# Reshaping a nanobody interface on a DUF177 domain protein

The target is a DUF177 domain-containing protein from Myxococcia, and the binder is a nanobody. Residues are numbered sequentially along each chain as shown.

Target sequence: MDHRFVIDVHEVPTHEGSWVFPIPQEWGRGAFEGCEVEALEEPGELEVRVTKTGEGYLVEGRVRLTVAATCVRCLQPVPLEIDAPIAALYVPGPAGEPAGAGDDEAGEDEEPRPDDGPEVEHFQDHRLVLDSYVRDTVLLEVPMNPRCAVECRLPERPRGAS

Starting nanobody sequence: QVQLQESGGGLVQPGGSLRLSCAASGRTFSTGFLGWFRQAPGKGREFVASIGSSGDLIDYTDSVKGRFTISRDNAKNTMYLQMNNLKPEDTATYYCARGKYGQNSHYVEGYEHWGQGTQVTVSS

This is the structural model for those sequences.
């Protein structure tokens, strides 16, 4: 599998530990495929603290990455510096059931409503896999209509490639 | 490669303060964890403190919490350990090191590029 941000829970033998991962361009190319966002050559960083709680692992930290989006006005790439906090509780077992062995959120309507607690993720096989959470965090920071500075207009020069 | 060098150790009375520095040369200092470890005579190297590249993820061993403060200045390629209210049990050789990516920053095995160490002696 192509997961990059993996923490083995056996490496949290006391109450906590901390990790840093590079976010290489190659990961971003896969993660942002089909999105209006491109990973840049300079790698980002994912920093996390993992704290063992009674039933799971609290993952807290920060994602720092520069991506490029297309300006909706001048169509040039716009570098966006992402610096976003992350916080999620990883609980064992299939999604929607920390102790269940069967199906998890098998599409039932009783999906928890947007709750007032922290975001909940699930893990299996003793592995905290952060890849999709990191991807979603980055994408949530990208404006729907990216724009250069307010002075970004159709400049006189760009169309005259002749 | 990265080379790290500690400085600022010395002899101090109980209750006193010292500030250790860890200067880097070579490759960039601005990424990854940096950490302080210490080794008392006859003992293994133990974790003291660590700090992430952004300066936000800071951890301390319990015996130094509230007395020691780790910081880093990425523009100067330097990490610091401010040690206040020093006790005789803080006597050790202090080492700085750079954390390996994807490794737990609380363990010796998660670090590389160790410095040569600086001696801190706390005695009355």
């Amino acid at each position: 599998m192509d997961h990059r941000f993996v923490i083995d829970v056996h490496e949290v033998p006391t109450h906590e530990g901390s990790w840093v991962f590079p976010i290489p361009q190659e990961w971003g190319r896969g993660a942002f495929e089909g999105c209006e966002v491109e990973a840049l050559e300079e790698p980002g960083e994912l920093e996390v603290r993992v704290t063992k709680t009674g039933e799971g692992y609290l993952v807290e930290g920060r994602v720092r990455l520069t991506v490029a989006a297309t300006c909706v006005r001048c169509l040039q790439p716009v570098p966006l510096e992402i610096d976003a906090p992350i916080a999620a509780l990883y609980v064992p077992g299939p999604a929607g059931e920390p102790a269940g062995a069967g199906d998890d959120e098998a599409g039932e309507d009783e999906e928890p409503r947007p709750d007032d607690g922290p975001e909940v993720e699930h893990f299996q096989d003793h592995r905290l896999v952060l890849d999709s959470y990191v991807r979603d965090t980055v994408l949530l920071e990208v404006p729907m209509n990216p724009r250069c500075a307010v002075e970004c207009r159709l400049p006189e020069r760009p169309r005259g490639a002749s | 490669q990265v080379q790290l060098q500690e400085s600022g150790g010395g002899l101090v009375q109980p209750g006193g303060s010292l500030r250790l520095s860890c200067a880097a040369s070579g490759r960039t200092f601005s990424t990854g964890f940096l950490g302080w470890f210490r080794q008392a005579p006859g003992k293994g190297r133990e974790f003291v403190a660590s700090i992430g590249s952004s300066g936000d993820l800071i951890d301390y061993t319990d015996s130094v919490k509230g007395r020691f403060t780790i910081s880093r200045d990425n523009a100067k390629n330097t990490m610091y350990l401010q040690m206040n209210n020093l006790k005789p049990e803080d006597t050790a050789t202090y080492y700085c090191a750079r954390g390996k990516y994807g490794q737990n920053s609380h363990y010796v095995e998660g670090y590389e590029h160790w410095g040569q160490g600086t001696q801190v002696t706390v005695s009355s």

## The site and the starting contacts

The nanobody sat on target strands that include Glu16 to Pro22, Glu45 to Arg49 and Glu60 to Arg64, with the loop residues Glu11 and Pro13 at one edge. The surface was mixed: Trp19, Val20, Phe21 and Pro22 offered nonpolar contact, several glutamates brought negative charge, and Arg49, Arg62 and Arg64 brought positive charge.

In CDR1, the binder's Phe33 lay against the target's Ser18, Trp19 and Val20. In CDR2, Leu57 covered Glu47, Val48 and Arg49, while Asp59 formed a salt bridge with Arg49. In CDR3, Tyr101 rested on Val20, Phe21 and Pro22, and the backbones of Gly102 and Ser105 hydrogen-bonded to those of the target's Val20 and Ser18.

Every structure and every binding effect described here is a computational prediction, not a laboratory measurement. Each mutant was compared with the reference, the best design up to that point.

## The CDR2 tip and the Pro13 edge

The first mutant combined Ser54 to Arg in CDR2 with Tyr107 to His in CDR3. Its computed binding went down, so the starting design remained the reference. Arg54 only grazed the target's Glu45, Glu47 and Arg64, much as Ser54 had skimmed Glu47 and Arg64. His107 stayed against Pro13, as Tyr107 had. Nearby, the binder's Asp56 exchanged a salt bridge with Arg62 for one with Arg64. These contacts do not clearly explain the decline.

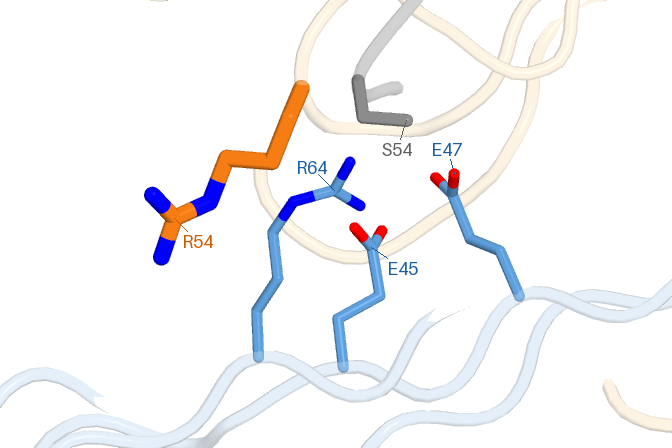
Ser54 to Arg near the target's Glu45, Glu47 and Arg64, with the old side chain in gray, the new one in orange and target residues in blue. Throughout, dashed lines are the polar contacts of just the one model drawn; some don't hold up in repeat predictions, and the text doesn't count them.

The next mutant carried Asn104 to Phe and Tyr107 to Ala, both in CDR3. The modelled interface deteriorated, and the reference did not change. The side chain of Asn104 had hydrogen-bonded to the target backbone at Glu11 and Ser18. Phe104 kept contact with Gly17 and Trp19 and reached Pro13, but made neither hydrogen bond. Ala107 lost the tyrosine's contact with Pro13. A likely contributor is that phenylalanine's nonpolar side chain could not replace the amide's hydrogen bonds.

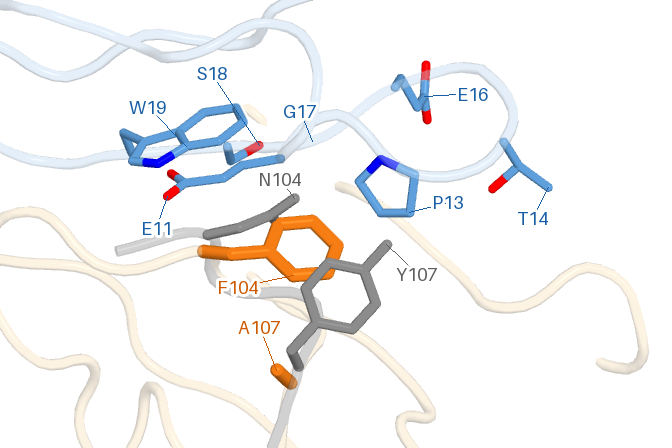
Asn104 to Phe and Tyr107 to Ala beside the target's Glu11, Pro13, Gly17, Ser18 and Trp19.

## The middle of CDR3, over Ser18

Ser105 to Leu was tested alone. This mutation was expected to enhance affinity, and the mutant became the new reference. Ser105 had touched the target's Ser18 and hydrogen-bonded to its backbone through both its own backbone and its side chain. Leu105 kept the backbone-to-backbone bond, gave up the side-chain one, and spread over Trp19 and Val20 as well as Ser18. The added nonpolar contact probably outweighed the lost hydrogen bond.

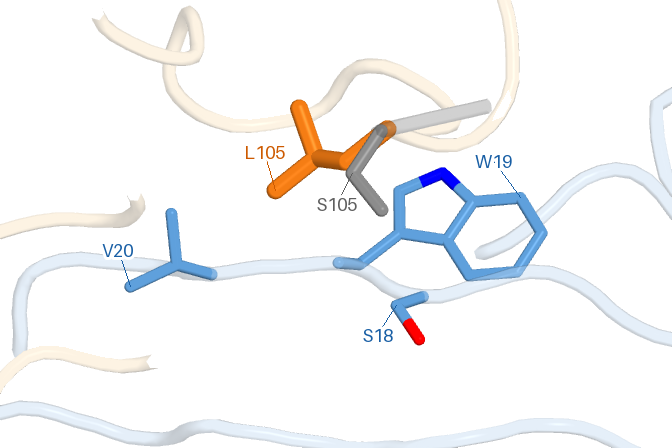
Ser105 to Leu over the target's Ser18, Trp19 and Val20.

## The CDR2 face

Ser54 to Arg returned, this time with Leu57 to Trp. The modelled interface improved, and both mutations were carried forward. Trp57 held the leucine's contacts with the target's Glu47, Val48 and Arg49 and added Gly61. Arg54 now lay along Arg64, despite their matching charges, and the binder's Asp56 formed a salt bridge with that same arginine. In exchange, Gly32 lost a backbone hydrogen bond to Glu45. The broader aromatic side chain at 57 plausibly helped by covering more surface, though the pair does not separate its effect from that of Arg54.

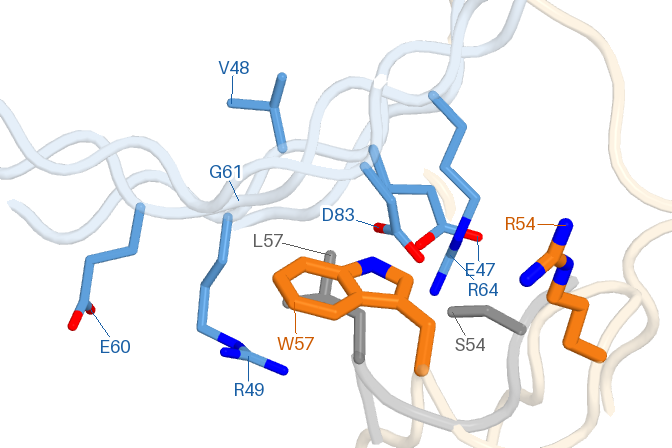
Leu57 to Trp and Ser54 to Arg near the target's Glu47, Val48, Arg49, Gly61 and Arg64.

## The outer part of CDR3

Gln103 to Arg was paired with Tyr107 to Phe. The combination was expected to reduce affinity, and the reference stood. Residue 103 brushed the target's Ser18 and Trp19 before and after, and Phe107 kept the tyrosine's contact with Pro13. The contacts therefore offer no explanation for the loss.

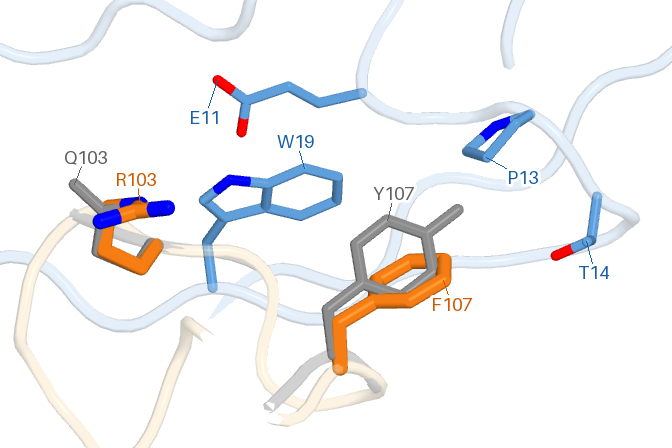
Gln103 to Arg and Tyr107 to Phe near the target's Glu11, Pro13 and Trp19.

The following mutant joined Ser53 to Tyr in CDR2 with His106 to Arg in CDR3. Computed binding went down sharply, and neither mutation was kept. Tyr53 found no lasting contact, where Ser53 had only skimmed the target's Glu45. Arg106 remained against Glu16 and Gly17 and gained a salt bridge with Glu16, but the histidine's hydrogen bond to Ser18 disappeared. That exchange alone does not account for so large a drop.

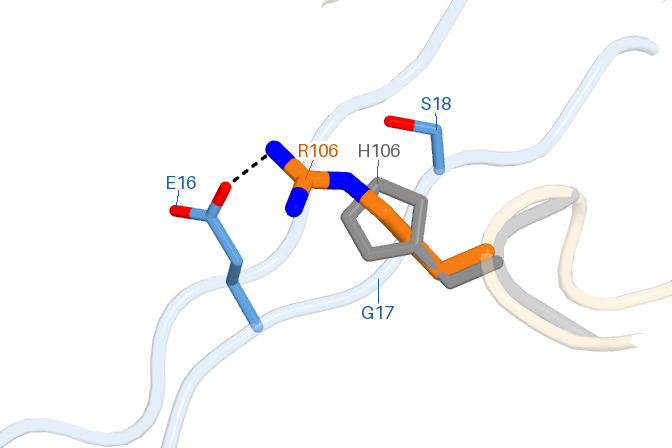
His106 to Arg beside the target's Glu16, Gly17 and Ser18.

Gln103 to Tyr was then tried by itself. It left computed binding essentially level, and the reference was retained. Tyrosine, like glutamine, made only slight contact with the target's Ser18 and Trp19. The position may simply lie too far out on the interface for this larger side chain to matter much.

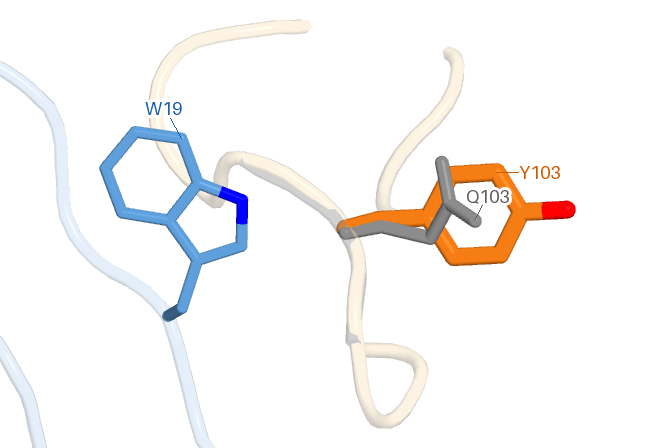
Gln103 to Tyr near the target's Trp19.

## The CDR2 tip again, then CDR1

Arg54 to Phe was another single mutation. The modelled interface deteriorated, and Arg54 stayed in the reference. Phe54 still lay against the target's Arg64, and neighbouring residues even gained contacts: Ser53 hydrogen-bonded to Glu45 and Glu47, and Trp57 touched Glu60. What vanished was the positive charge. In a region rich in glutamates, that charge may have been useful despite the nearby Arg64.

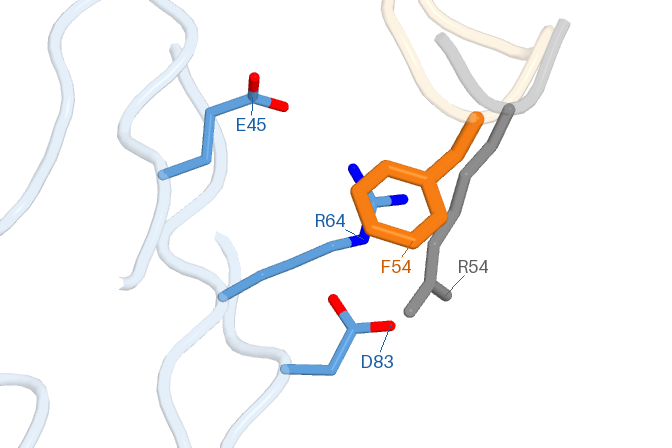
Arg54 to Phe near the target's Glu45 and Arg64.

Phe33 to Ile in CDR1 was combined with Tyr107 to Thr in CDR3. Computed binding went up, and this mutant became the reference. Ile33 kept the phenylalanine's contact with the target's Val20, whereas Thr107 gave up the tyrosine's contact with Pro13. Elsewhere, the binder's Trp57 gained a hydrogen bond to Ser18. The result suggests that the Pro13 contact was dispensable in this setting, but it does not show which mutation brought the benefit.

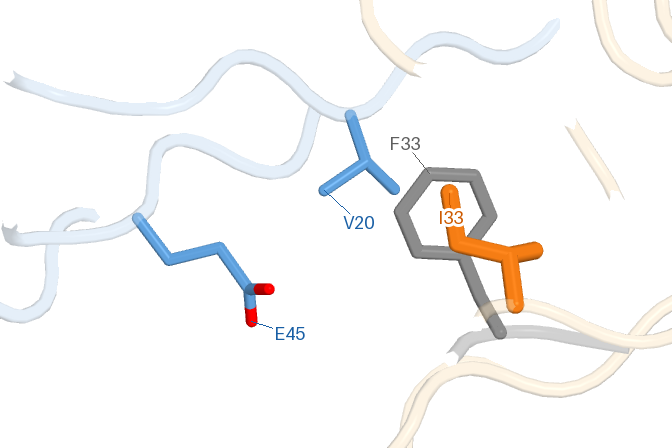
Phe33 to Ile near the target's Val20 and Glu45.

## Positions 54 and 57 with partners in CDR3

Trp57 to Val was joined by Asn104 to Thr. Together they were expected to reduce affinity greatly, and the reference was unchanged. Val57 still touched the target's Glu47 and Arg49 but lost Val48, Gly61 and the hydrogen bond to Ser18. Thr104 stayed against Trp19 without the asparagine's hydrogen bonds to the backbone of Glu11 and Ser18. The salt bridge between the binder's Asp59 and Arg49 also broke, while Ser53 gained hydrogen bonds to Glu45 and Glu47. Valine's smaller size probably left part of the tryptophan's surface uncovered.

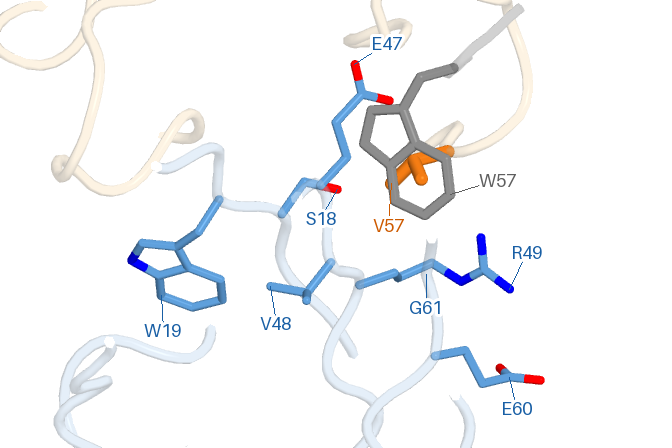
Trp57 to Val near the target's Ser18, Glu47, Val48, Arg49 and Gly61.

Arg54 to Ala and Trp57 to Leu formed the next pair. The modelled interface deteriorated severely, so both original residues stayed. Ala54 merely grazed the target's Arg62, without the arginine's contact with Arg64. Leu57 held on to Glu47 and Gly61 but lost Val48, Arg49 and the hydrogen bond to Ser18. Cutting back two large side chains at once likely removed too much contact.

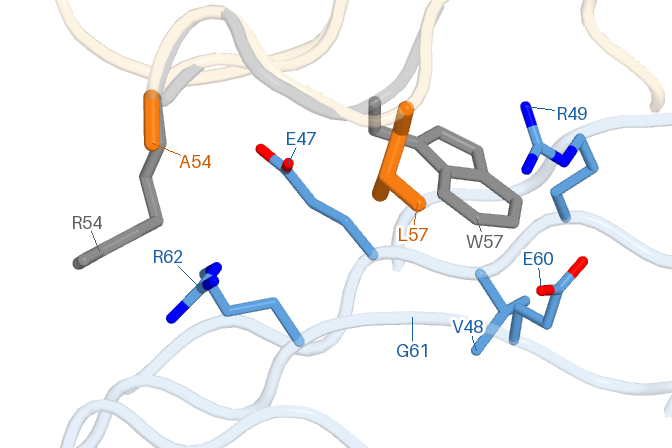
Arg54 to Ala and Trp57 to Leu, with the old binder laid onto the new pose, near the target's Glu47, Val48, Arg49, Gly61 and Arg62.

Arg54 to Ser was tested with Gly102 to Trp. Computed binding fell by a wide margin, and the reference held. Ser54 made only passing contact with the target's Arg64. Trp102 preserved the glycine's backbone hydrogen bond with Val20 and added contact with Arg4, Phe21 and Pro22, yet the binder's Trp57 lost its bond to Ser18. One possible reason is that so bulky a side chain crowded a place where glycine had none.

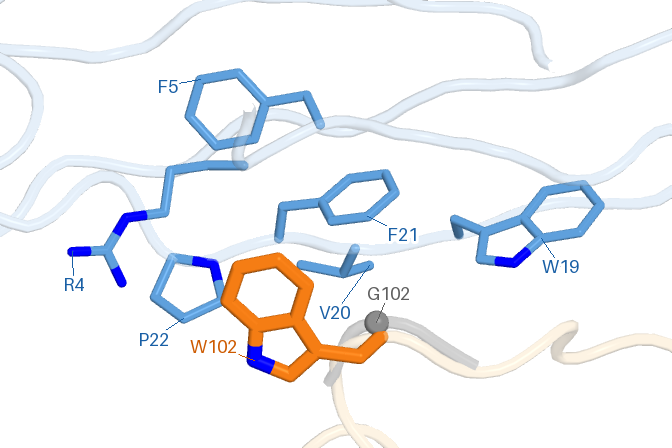
Gly102 to Trp near the target's Arg4, Val20, Phe21 and Pro22.

## The Val20 end of CDR3 and the charged corner of CDR2

Asp56 to Glu was combined with Tyr101 to Phe. The predicted interface was about as good as before, and the reference was kept. Glu56 maintained the salt bridge with the target's Arg64. Phe101 remained on Val20 and Pro22, though it lost Phe21. This hints that the aromatic ring at 101 matters more than the tyrosine's hydroxyl group.

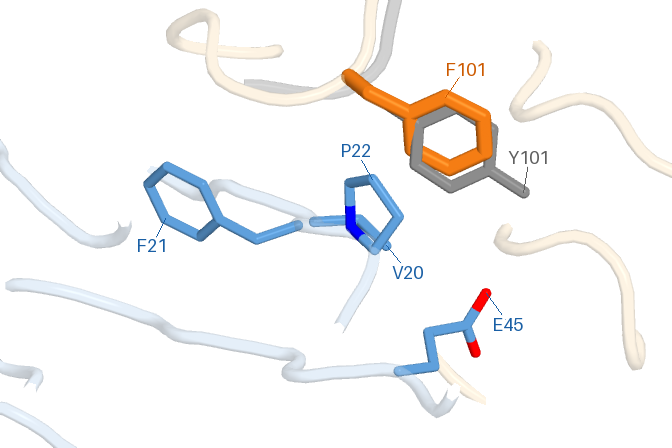
Tyr101 to Phe near the target's Val20, Phe21 and Pro22.

Ser53 to Glu and Leu105 to Arg came next. The pair was expected to reduce affinity, and it was not adopted. Glu53 sat near the target's Glu45, another negative charge. Arg105 kept the backbone bond to Ser18, added a further hydrogen bond to that residue and touched Val20, but lost Trp19. The binder's Arg54 also gained a salt bridge with Glu45. Repulsion between the two glutamates may have contributed to the decline.

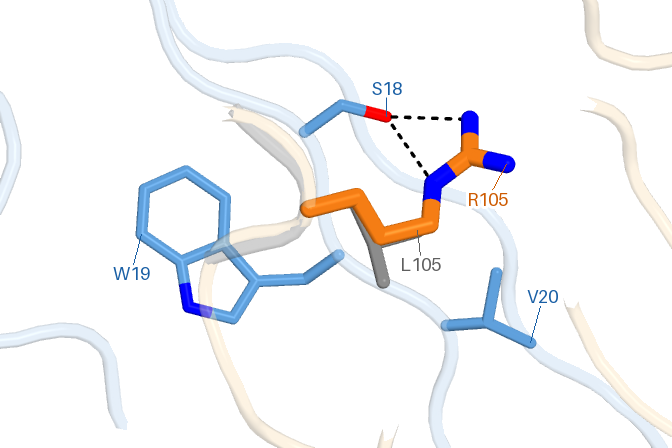
Leu105 to Arg near the target's Ser18, Trp19 and Val20.

Tyr101 to Ile was paired with Gly102 to Val. The modelled interface deteriorated drastically, and the reference remained. The model could not place this mutant reliably, so its new contacts cannot be read. In the reference, Tyr101 had covered the target's Val20, Phe21 and Pro22, and Gly102 had bonded to Val20 through its backbone. Losing the aromatic ring is one plausible cause, but the pair leaves this open.

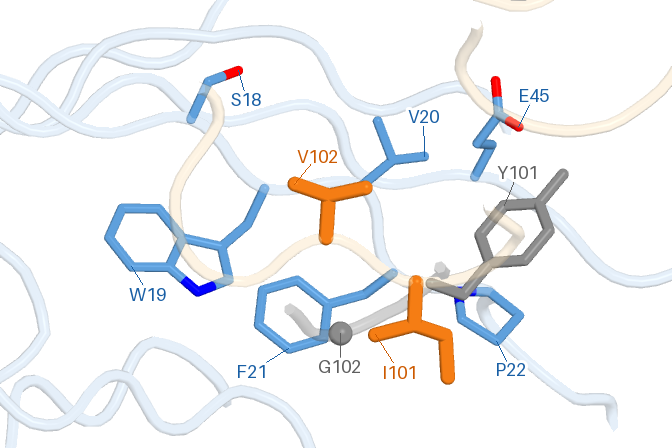
Tyr101 to Ile and Gly102 to Val, laid onto the earlier design's pose, near the target's Val20, Phe21 and Pro22.

Ser53 to Arg and Asp56 to Arg placed two positive charges in CDR2. Computed binding was practically unchanged, and the reference was not replaced. Arg53 formed a salt bridge with the target's Glu45, which Ser53 had only skimmed. Arg56 gave up the aspartate's salt bridge with Arg64 and faced it with a matching charge. The gain at one position may have offset the loss at the other.

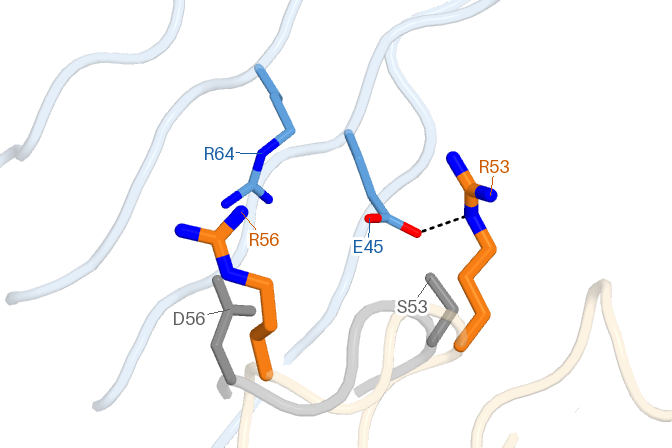
Asp56 to Arg and Ser53 to Arg near the target's Glu45 and Arg64.

## The final design

The best design overall was the mutant that introduced Ile33 and Thr107 while retaining Arg54, Trp57 and Leu105. Its predicted binding was far better than that of the starting nanobody.

Final nanobody sequence: QVQLQESGGGLVQPGGSLRLSCAASGRTFSTGILGWFRQAPGKGREFVASIGSRGDWIDYTDSVKGRFTISRDNAKNTMYLQMNNLKPEDTATYYCARGKYGQNLHTVEGYEHWGQGTQVTVSS

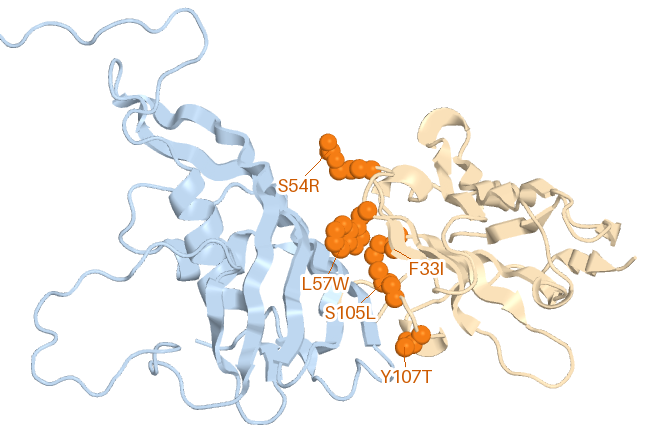
The whole final complex, with the target in pale blue, the binder in pale orange and the side chains that differ from the start as orange spheres.

## What this target wants from a binder

The predictions favor a broad nonpolar contact at the centre. At binder position 105, leucine over the target's Ser18, Trp19 and Val20 was supported by a single mutation; arginine fell short, though in a pair. At 57, they favor tryptophan across Glu47, Val48, Arg49 and Gly61. Valine and leucine both did much worse there, always alongside another change.

At 101, an aromatic side chain seems best for Val20 and Pro22, and phenylalanine was tolerated. Glycine is the cautious choice at 102, since both larger replacements belonged to poor pairs. Asparagine at 104 is likewise favored for its hydrogen bonds to the target backbone, and His106 is best left alone, although neither position was tested in isolation.

At 54, arginine was predicted to beat phenylalanine directly. Its first appearance, before Trp57 was present, came in a losing pair, so its value may depend on context. At 53, a glutamate facing Glu45 is best avoided, while arginine was tolerated in a pair. Position 56 accepted either charge in pairs with no clear net effect.

Other positions appear more forgiving. Isoleucine suffices at 33 for contact with Val20, tyrosine is neutral at 103, and threonine at 107 is compatible with the best design even without touching Pro13. Overall, the predictions advise against trimming Trp57, adding bulk at 102 or giving up the hydrogen bonds of Asn104.